Changing a nanobody's side chains against a Roadblock/LAMTOR2 domain

An aspartate sits in a loop of the target, a Roadblock/LAMTOR2 domain-containing protein, offering both a negative charge and a backbone that can form hydrogen bonds. Glycine, isoleucine and proline follow it, and nearby lies a helix carrying a histidine among alanines and a leucine. This loop and helix make up most of the site.

The target sequence is: MDYDALAAELRKLRENVSGVTDTVIAATDGIPILTDVAKRVEPAHISALAAADLGIARQAAEVIGLGKLSQTVVFGSAGYMAVYAIGGMSLMVVLGDEGLNLGRLIYETRPVIERVNSILAS

The starting binder, a nanobody, is: QVQLVESGGGVVQAGGSLRLSCAASGSTSNIYIMAWYRQAPGNVRRLVAAINAASGRSNYEDSVRGRFTISRDNAENTVSLQMNSLKPEDTAIYYCNVLTFSTAAGPFDSSWGQGTQVTVSS

Structure prediction before any mutation:
Amino acid sequence: MDYDALAAELRKLRENVSGVTDTVIAATDGIPILTDVAKRVEPAHISALAAADLGIARQAAEVIGLGKLSQTVVFGSAGYMAVYAIGGMSLMVVLGDEGLNLGRLIYETRPVIERVNSILAS
Amino acid sequence: QVQLVESGGGVVQAGGSLRLSCAASGSTSNIYIMAWYRQAPGNVRRLVAAINAASGRSNYEDSVRGRFTISRDNAENTVSLQMNSLKPEDTAIYYCNVLTFSTAAGPFDSSWGQGTQVTVSS
Repeated sequence: MDYDALAAELRKLRENVSGVTDTVIAATDGIPILTDVAKRVEPAHISALAAADLGIARQAAEVIGLGKLSQTVVFGSAGYMAVYAIGGMSLMVVLGDEGLNLGRLIYETRPVIERVNSILAS
Repeated sequence: QVQLVESGGGVVQAGGSLRLSCAASGSTSNIYIMAWYRQAPGNVRRLVAAINAASGRSNYEDSVRGRFTISRDNAENTVSLQMNSLKPEDTAIYYCNVLTFSTAAGPFDSSWGQGTQVTVSS
């Protein structure tokens, strides 16, 4: 596992997308792999919630017929939690404050997800 | 409901070792993730290590990787943190955290111990 490469990807995402406060890469079993946290201090709890959220969203997409899940986003009054599937066994959580530009985030995360997936697979 | 009791903290010289233990009691059949966090003076509580109760998969923050080992005893519902090669910067209050699958509305319940002090003198 190349933890330095993962850390560089998370740092670049935070630098490129204004409003990103925390990023977590985790396994779908709820265990954090790498964290870049500034505001949120419970990465194990966040990883568990994100894994459950992703599982519910995948089943919803299947039952309703939406195709393969790409992401799920929780919109709150004080910020956002976006969860992205990475391969079959991993996920990325991006936390943002109320100033997060969600459209910019979606654009910037596409290449990040691919690079992170490649790093986790190697 | 899960009740957590930490033990094993104390004062140790740099380079030394300590083993922290956290005994879980109550409704322990639904444990999902067990973790250790620490809070240094003037800082927020940060994740140190986490372990998935079913698979035994674990992970660590970068600064303790290779020095600390999280482990679980299924028979005693105990999670331990073996801390080797201790440094003064490891000085903190260490907290045990357990996530259980909720039988109510939420996916997880989070339980915390009261903390145990670790002081590493140079």

Residues are numbered sequentially along each chain, not by an antibody scheme. All structures and changes in binding described here are computational predictions, and none has been observed in an experiment.

At the start, the binder's CDR1 and CDR2 meet the target loop from Asp29 to Pro32, with binder Arg57 forming a salt bridge to Asp29. CDR3 lies along the helix from His45 to Ala52, while the binder's framework residues Tyr37 and Trp112 rest against target Glu42. Each variant is made from, and compared with, the baseline, meaning the best design so far.

We begin with L99D in CDR3, where the leucine lies against target His45. The modelled interface deteriorates sharply, and the variant has no reliable placement on the target. Aspartate might seem a natural partner for histidine, but a carboxylate is costly to take out of water, and this spot probably prefers a nonpolar surface against the ring.

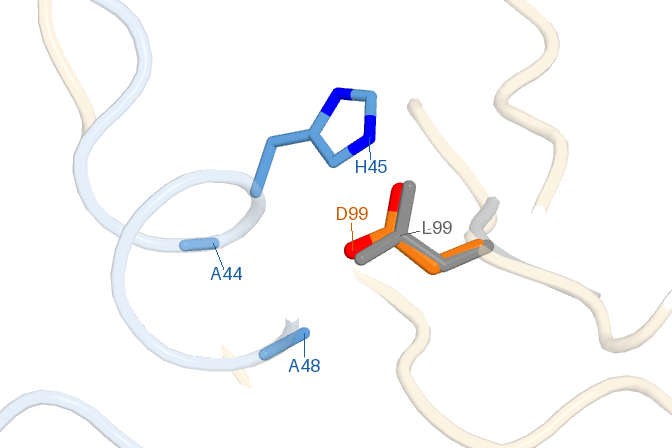
L99D near target Ala44, His45 and Ala48, overlaid on the baseline pose, with the old side chain gray, the new one orange and target residues blue. Here and below, any dashes link polar atoms that lie close in one sampled model; some don't hold up in repeat predictions, and the text doesn't count them.

The next variant pairs Y32F with I33F in CDR1. Binder Tyr32 hydrogen-bonds to the backbone of target Asp29 and touches Ala48, and binder Ile33 sits against target Gly30 and Ile31. The result is a large deterioration of the modelled interface, with the binding position left uncertain. One edit removes a hydroxyl and the other adds bulk next to the target loop. Either could be responsible, and this variant cannot separate them.

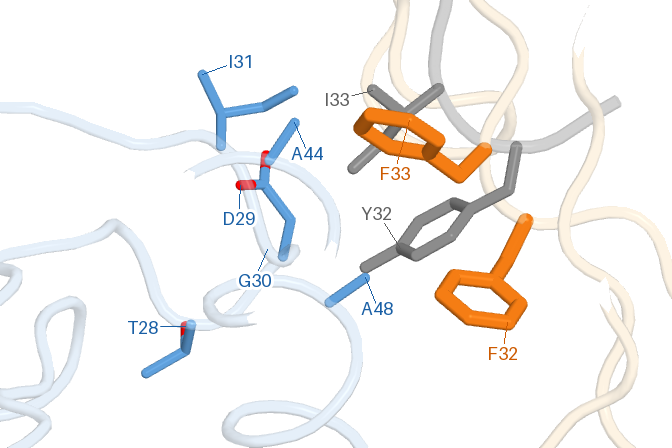
Y32F and I33F beside target Asp29, Gly30, Ile31 and Ala48.

In CDR2, N52R replaces an asparagine that hydrogen-bonds to the backbone of target Asp29 and leans on Ile31. Here the modelled interface deteriorates severely, and no dependable arrangement of the two proteins emerges. A positive charge near an aspartate looks attractive, but the existing bond is to the backbone, and arginine is probably too long to reproduce it. Binder Arg57 also already pairs with that charge.

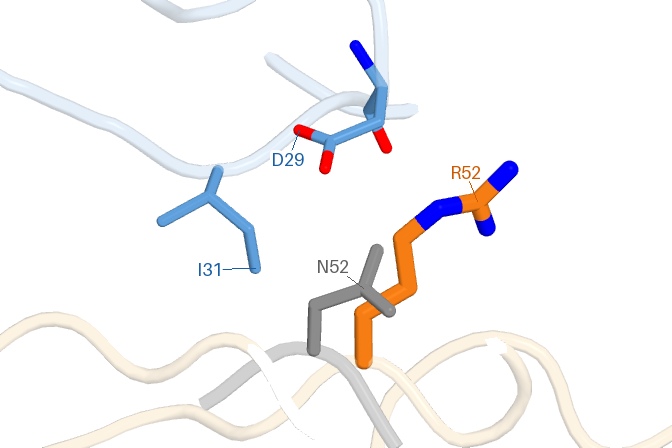
N52R beside target Asp29 and Ile31.

Now I33F is made alone, changing the binder isoleucine that touches target Gly30 and Ile31. The modelled interface deteriorates greatly, and the complex is again poorly defined. This edit is therefore enough to produce a loss like that of the earlier pair, which leaves the effect of Y32F unknown. Glycine lets a neighbour come very close to the backbone, and a rigid phenyl ring likely needs more room than such an approach allows.

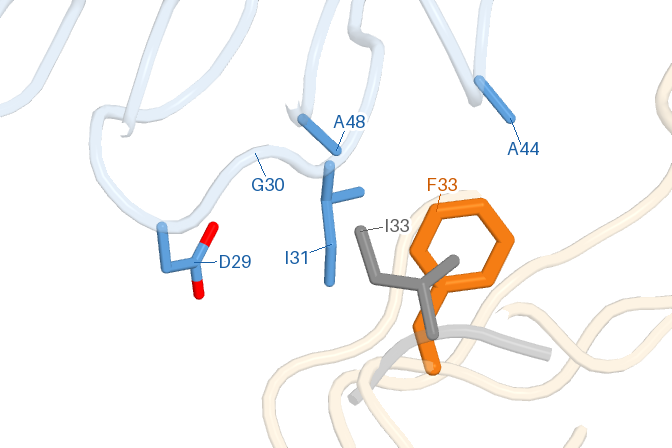
I33F near target Asp29, Gly30 and Ile31.

N52S returns to the binder asparagine that contacts target Asp29 and Ile31. The modelled interface deteriorates, though less than with arginine, and the nanobody's position is uncertain. Serine can form hydrogen bonds but may be too short to reach the backbone while also covering Ile31. Together, the two substitutions suggest that length matters here as well as polarity.

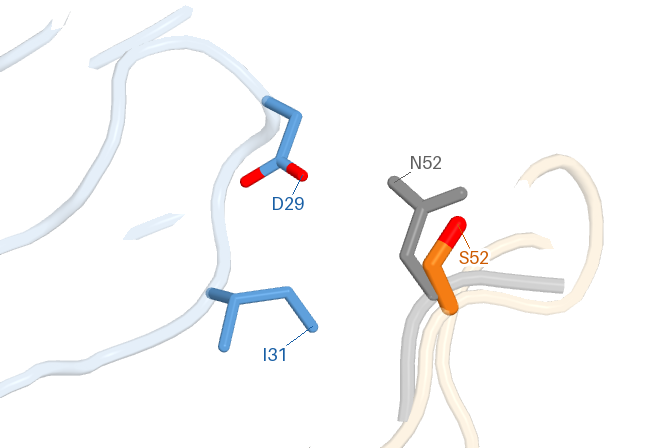
N52S beside target Asp29 and Ile31.

S58L alters a CDR2 serine that only grazes target Ile31. With this edit the modelled interface deteriorates. The leucine makes no more of Ile31 than the serine did, although its neighbours gain contacts: binder Asn52 packs against target Asp29, binder Ser55 hydrogen-bonds to the same residue, and binder Arg57 reaches target Ala27. These gains do not explain the decline, and they show that added contacts need not mean a better design.

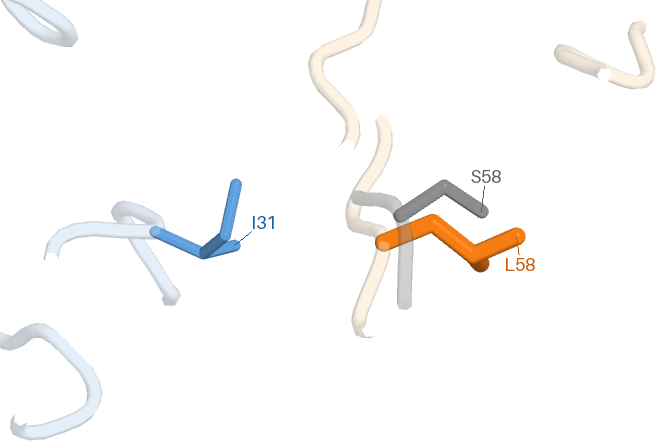
S58L near target Ile31.

A50K puts lysine in place of a CDR2 alanine that lightly brushes target Ile31 and Pro32. A steep deterioration of the modelled interface follows, with no trustworthy docked structure. A residue that makes little contact can still be constrained. The likely trouble is that a long, charged side chain faces nonpolar target residues where there may be room only for a small one.

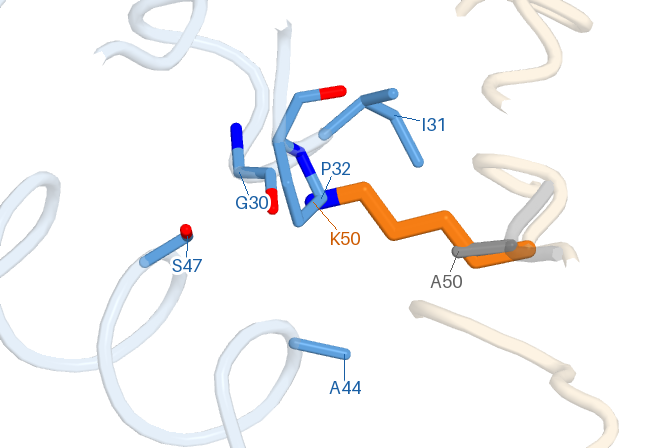
A50K near target Gly30, Ile31 and Pro32, overlaid on the baseline pose.

F108Y adds a hydroxyl to the CDR3 phenylalanine that covers target Ala48, Leu49 and Ala52. Small as the change is, the modelled interface deteriorates drastically, and the binder finds no well-defined seat. Those target side chains are pure hydrocarbon and cannot form hydrogen bonds, so the hydroxyl plausibly crowds the patch or is buried without a partner.

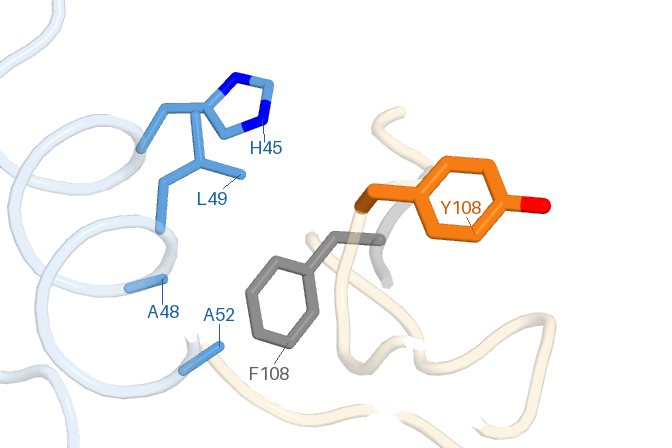
F108Y against target His45, Ala48, Leu49 and Ala52, overlaid on the baseline pose.

A105G removes the methyl group of a CDR3 alanine that has no lasting contact with the target. The modelled interface improves, and this variant becomes the baseline. The glycine has no lasting contact either, so contacts offer no explanation. Glycine allows backbone angles that alanine disfavors, which may help the loop settle against the helix.

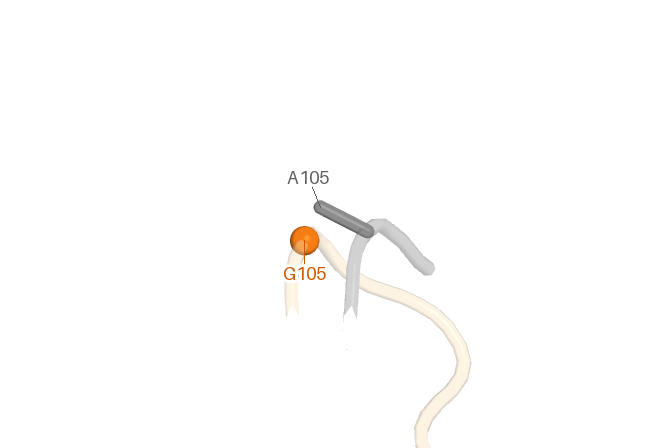
A105G, with no target residue near enough to be shown.

L99D is now made on the baseline carrying Gly105, again replacing the leucine against target His45. Once more the modelled interface deteriorates heavily, and the binding geometry is unresolved. Whatever the glycine does for CDR3, it does not appear to make a negative charge acceptable here.

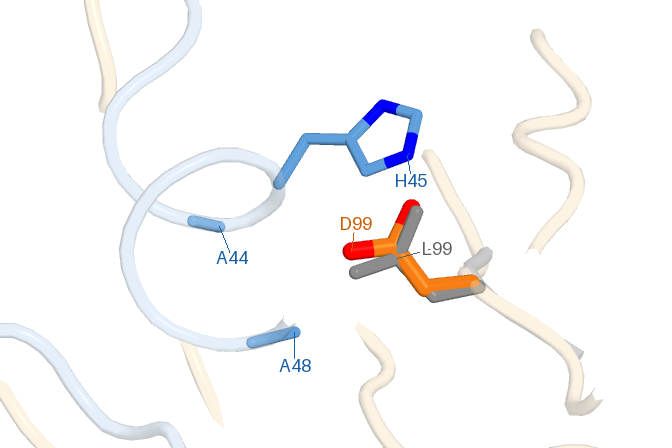
L99D near target Ala44, His45 and Ala48, overlaid on the baseline pose.

F101R exchanges a CDR3 phenylalanine that makes no consistent target contact for arginine. This brings an improvement in the modelled interface, and Arg101 joins Gly105 in the baseline. The arginine itself does not engage the target, but binder Ser110 now hydrogen-bonds to target Glu42 and rests against His45. The benefit seems indirect, perhaps because a side chain more comfortable in water lets CDR3 lie differently.

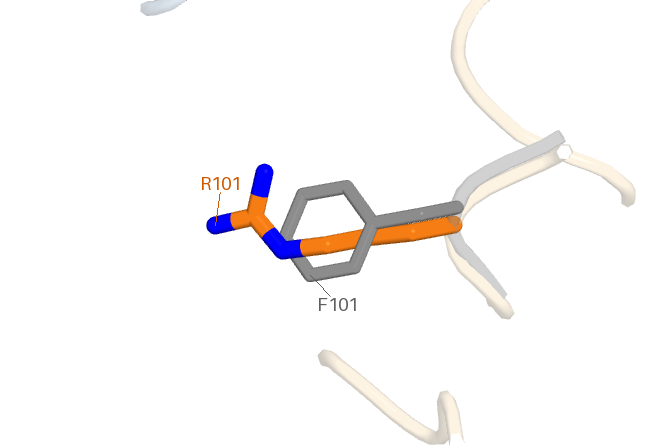
F101R, with no target residue within drawing distance.

N52M and F108I are made together. Binder Asn52 contacts the Asp29 backbone and Ile31 in the target loop, while binder Phe108 covers Ala48, Leu49 and Ala52 on the helix. The modelled interface deteriorates by a wide margin, leaving no credible bound arrangement. Methionine lacks the amide for the hydrogen bond, and isoleucine lacks the broad face of a ring. Both are plausible causes, and the loss cannot be divided between them.

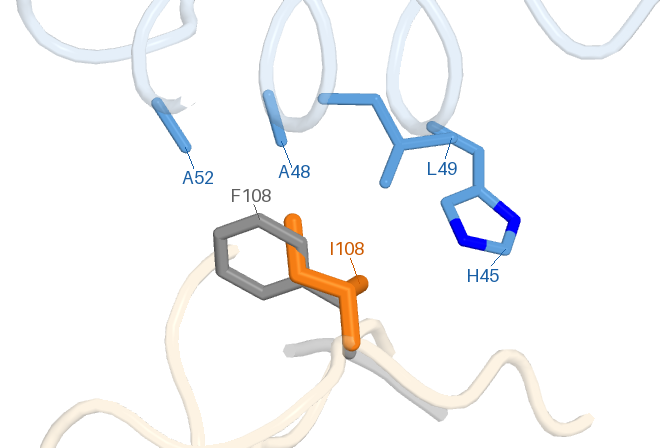
F108I against target His45, Ala48, Leu49 and Ala52, overlaid on the baseline pose.

Another variant combines I51Y with F108Q. Binder Ile51, in CDR2, makes only glancing contact with target Ile31, and Phe108 lies on the helix as before. The deterioration of the modelled interface is large. Tyr51 still only skims Ile31, Gln108 has no stable hold on the target, and the nanobody shifts. Binder Ile33 loses its contact with target Gly30, and binder Ser110 its contact with His45. A polar amide is probably a poor cover for the nonpolar patch, though the bulkier tyrosine may contribute too.

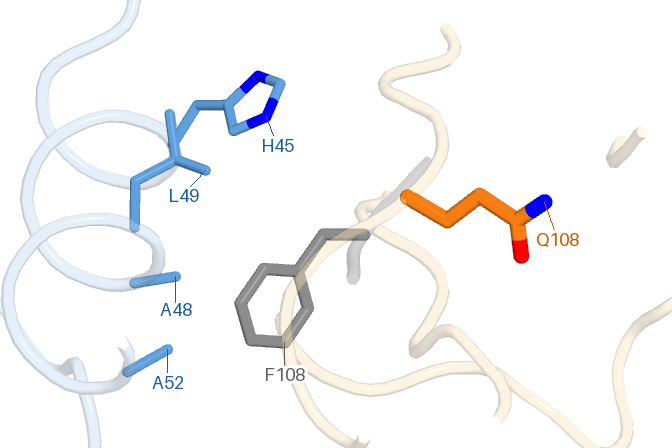
F108Q near target His45, Ala48, Leu49 and Ala52.

Y32M changes the CDR1 tyrosine that bonds to the backbone of target Asp29 and touches Ala48. The modelled interface deteriorates substantially. Methionine keeps no regular contact with the target, and binder Ser110 no longer packs against target His45. Tyrosine seems suited to bridging the loop and helix because it combines a rigid ring with a hydrogen-bonding tip, and methionine has neither.

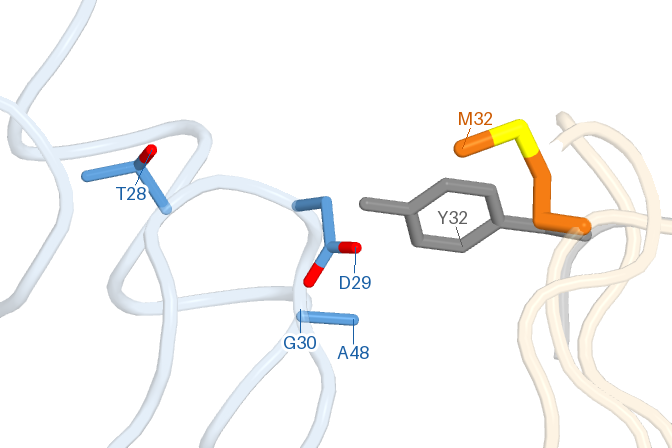
Y32M near target Thr28, Asp29, Gly30 and Ala48.

L99V and P107Q come together in CDR3, where the leucine touches target His45 and the proline touches target Leu49. The modelled interface improves, and both edits are carried forward. Val99 packs against target Ala44 as well as His45, Gln107 has no persistent contact, and binder Phe108 gains a backbone hydrogen bond to His45. Valine stays nonpolar, unlike aspartate, and may fit more closely, while removing proline may free the neighbouring backbone. Neither edit is tested alone, so the gain belongs to the pair.

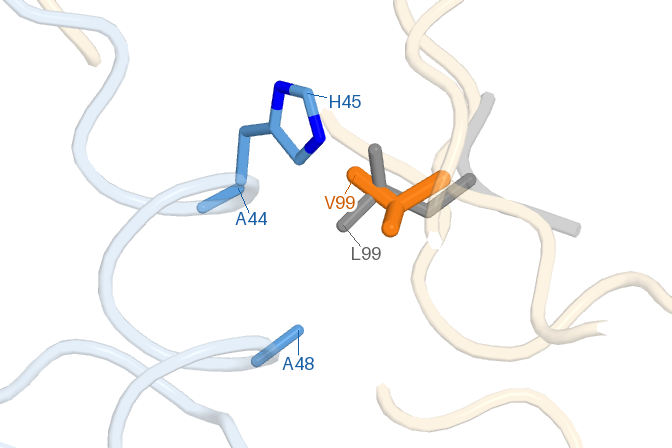
L99V against target Ala44, His45 and Ala48.

The best design overall carries L99V, F101R, A105G and P107Q, all in CDR3. Its modelled interface is greatly improved over the start and is predicted with confidence.

Its sequence is: QVQLVESGGGVVQAGGSLRLSCAASGSTSNIYIMAWYRQAPGNVRRLVAAINAASGRSNYEDSVRGRFTISRDNAENTVSLQMNSLKPEDTAIYYCNVVTRSTAGGQFDSSWGQGTQVTVSS

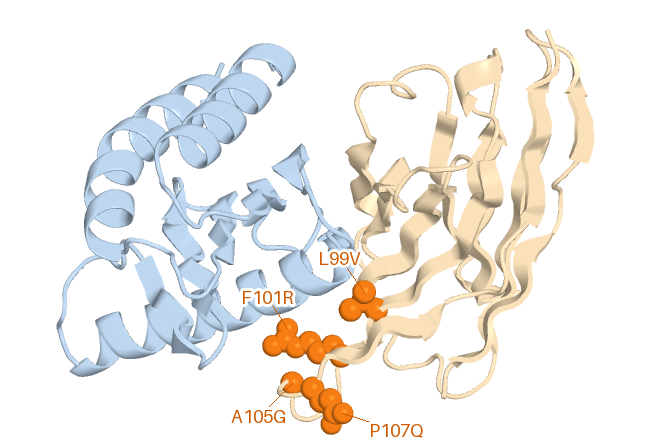
The whole final complex, with the target pale blue, the binder pale orange and the side chains that differ from the start as orange spheres.

At the target loop, the predictions favor keeping the binder's close fit: Tyr32 and Asn52 to hydrogen-bond with the Asp29 backbone, Ile33 against Gly30 and Ile31, and a small residue such as alanine at position 50. On the target helix, they favor phenylalanine at binder position 108 over Ala48, Leu49 and Ala52, and an aliphatic side chain at position 99 against His45. Binder Ser110 adds a hydrogen bond to target Glu42. Binder Tyr37, Leu47, Arg57, Asn59, Arg65 and Trp112 support the interface but are never varied, and neither is binder Asp62, which ends up near the like-charged target Asp4.

The changes to avoid, by these predictions, are aspartate at binder position 99, lysine at 50, a phenyl ring at 33, leucine at 58, added polarity at 108, and side chains at 32 or 52 that cannot keep the bonds to the target backbone. The room for predicted gains lies in CDR3, where Arg101, Gly105 and the pairing of Val99 with Gln107 appear to help the loop bring its contacting residues onto the helix.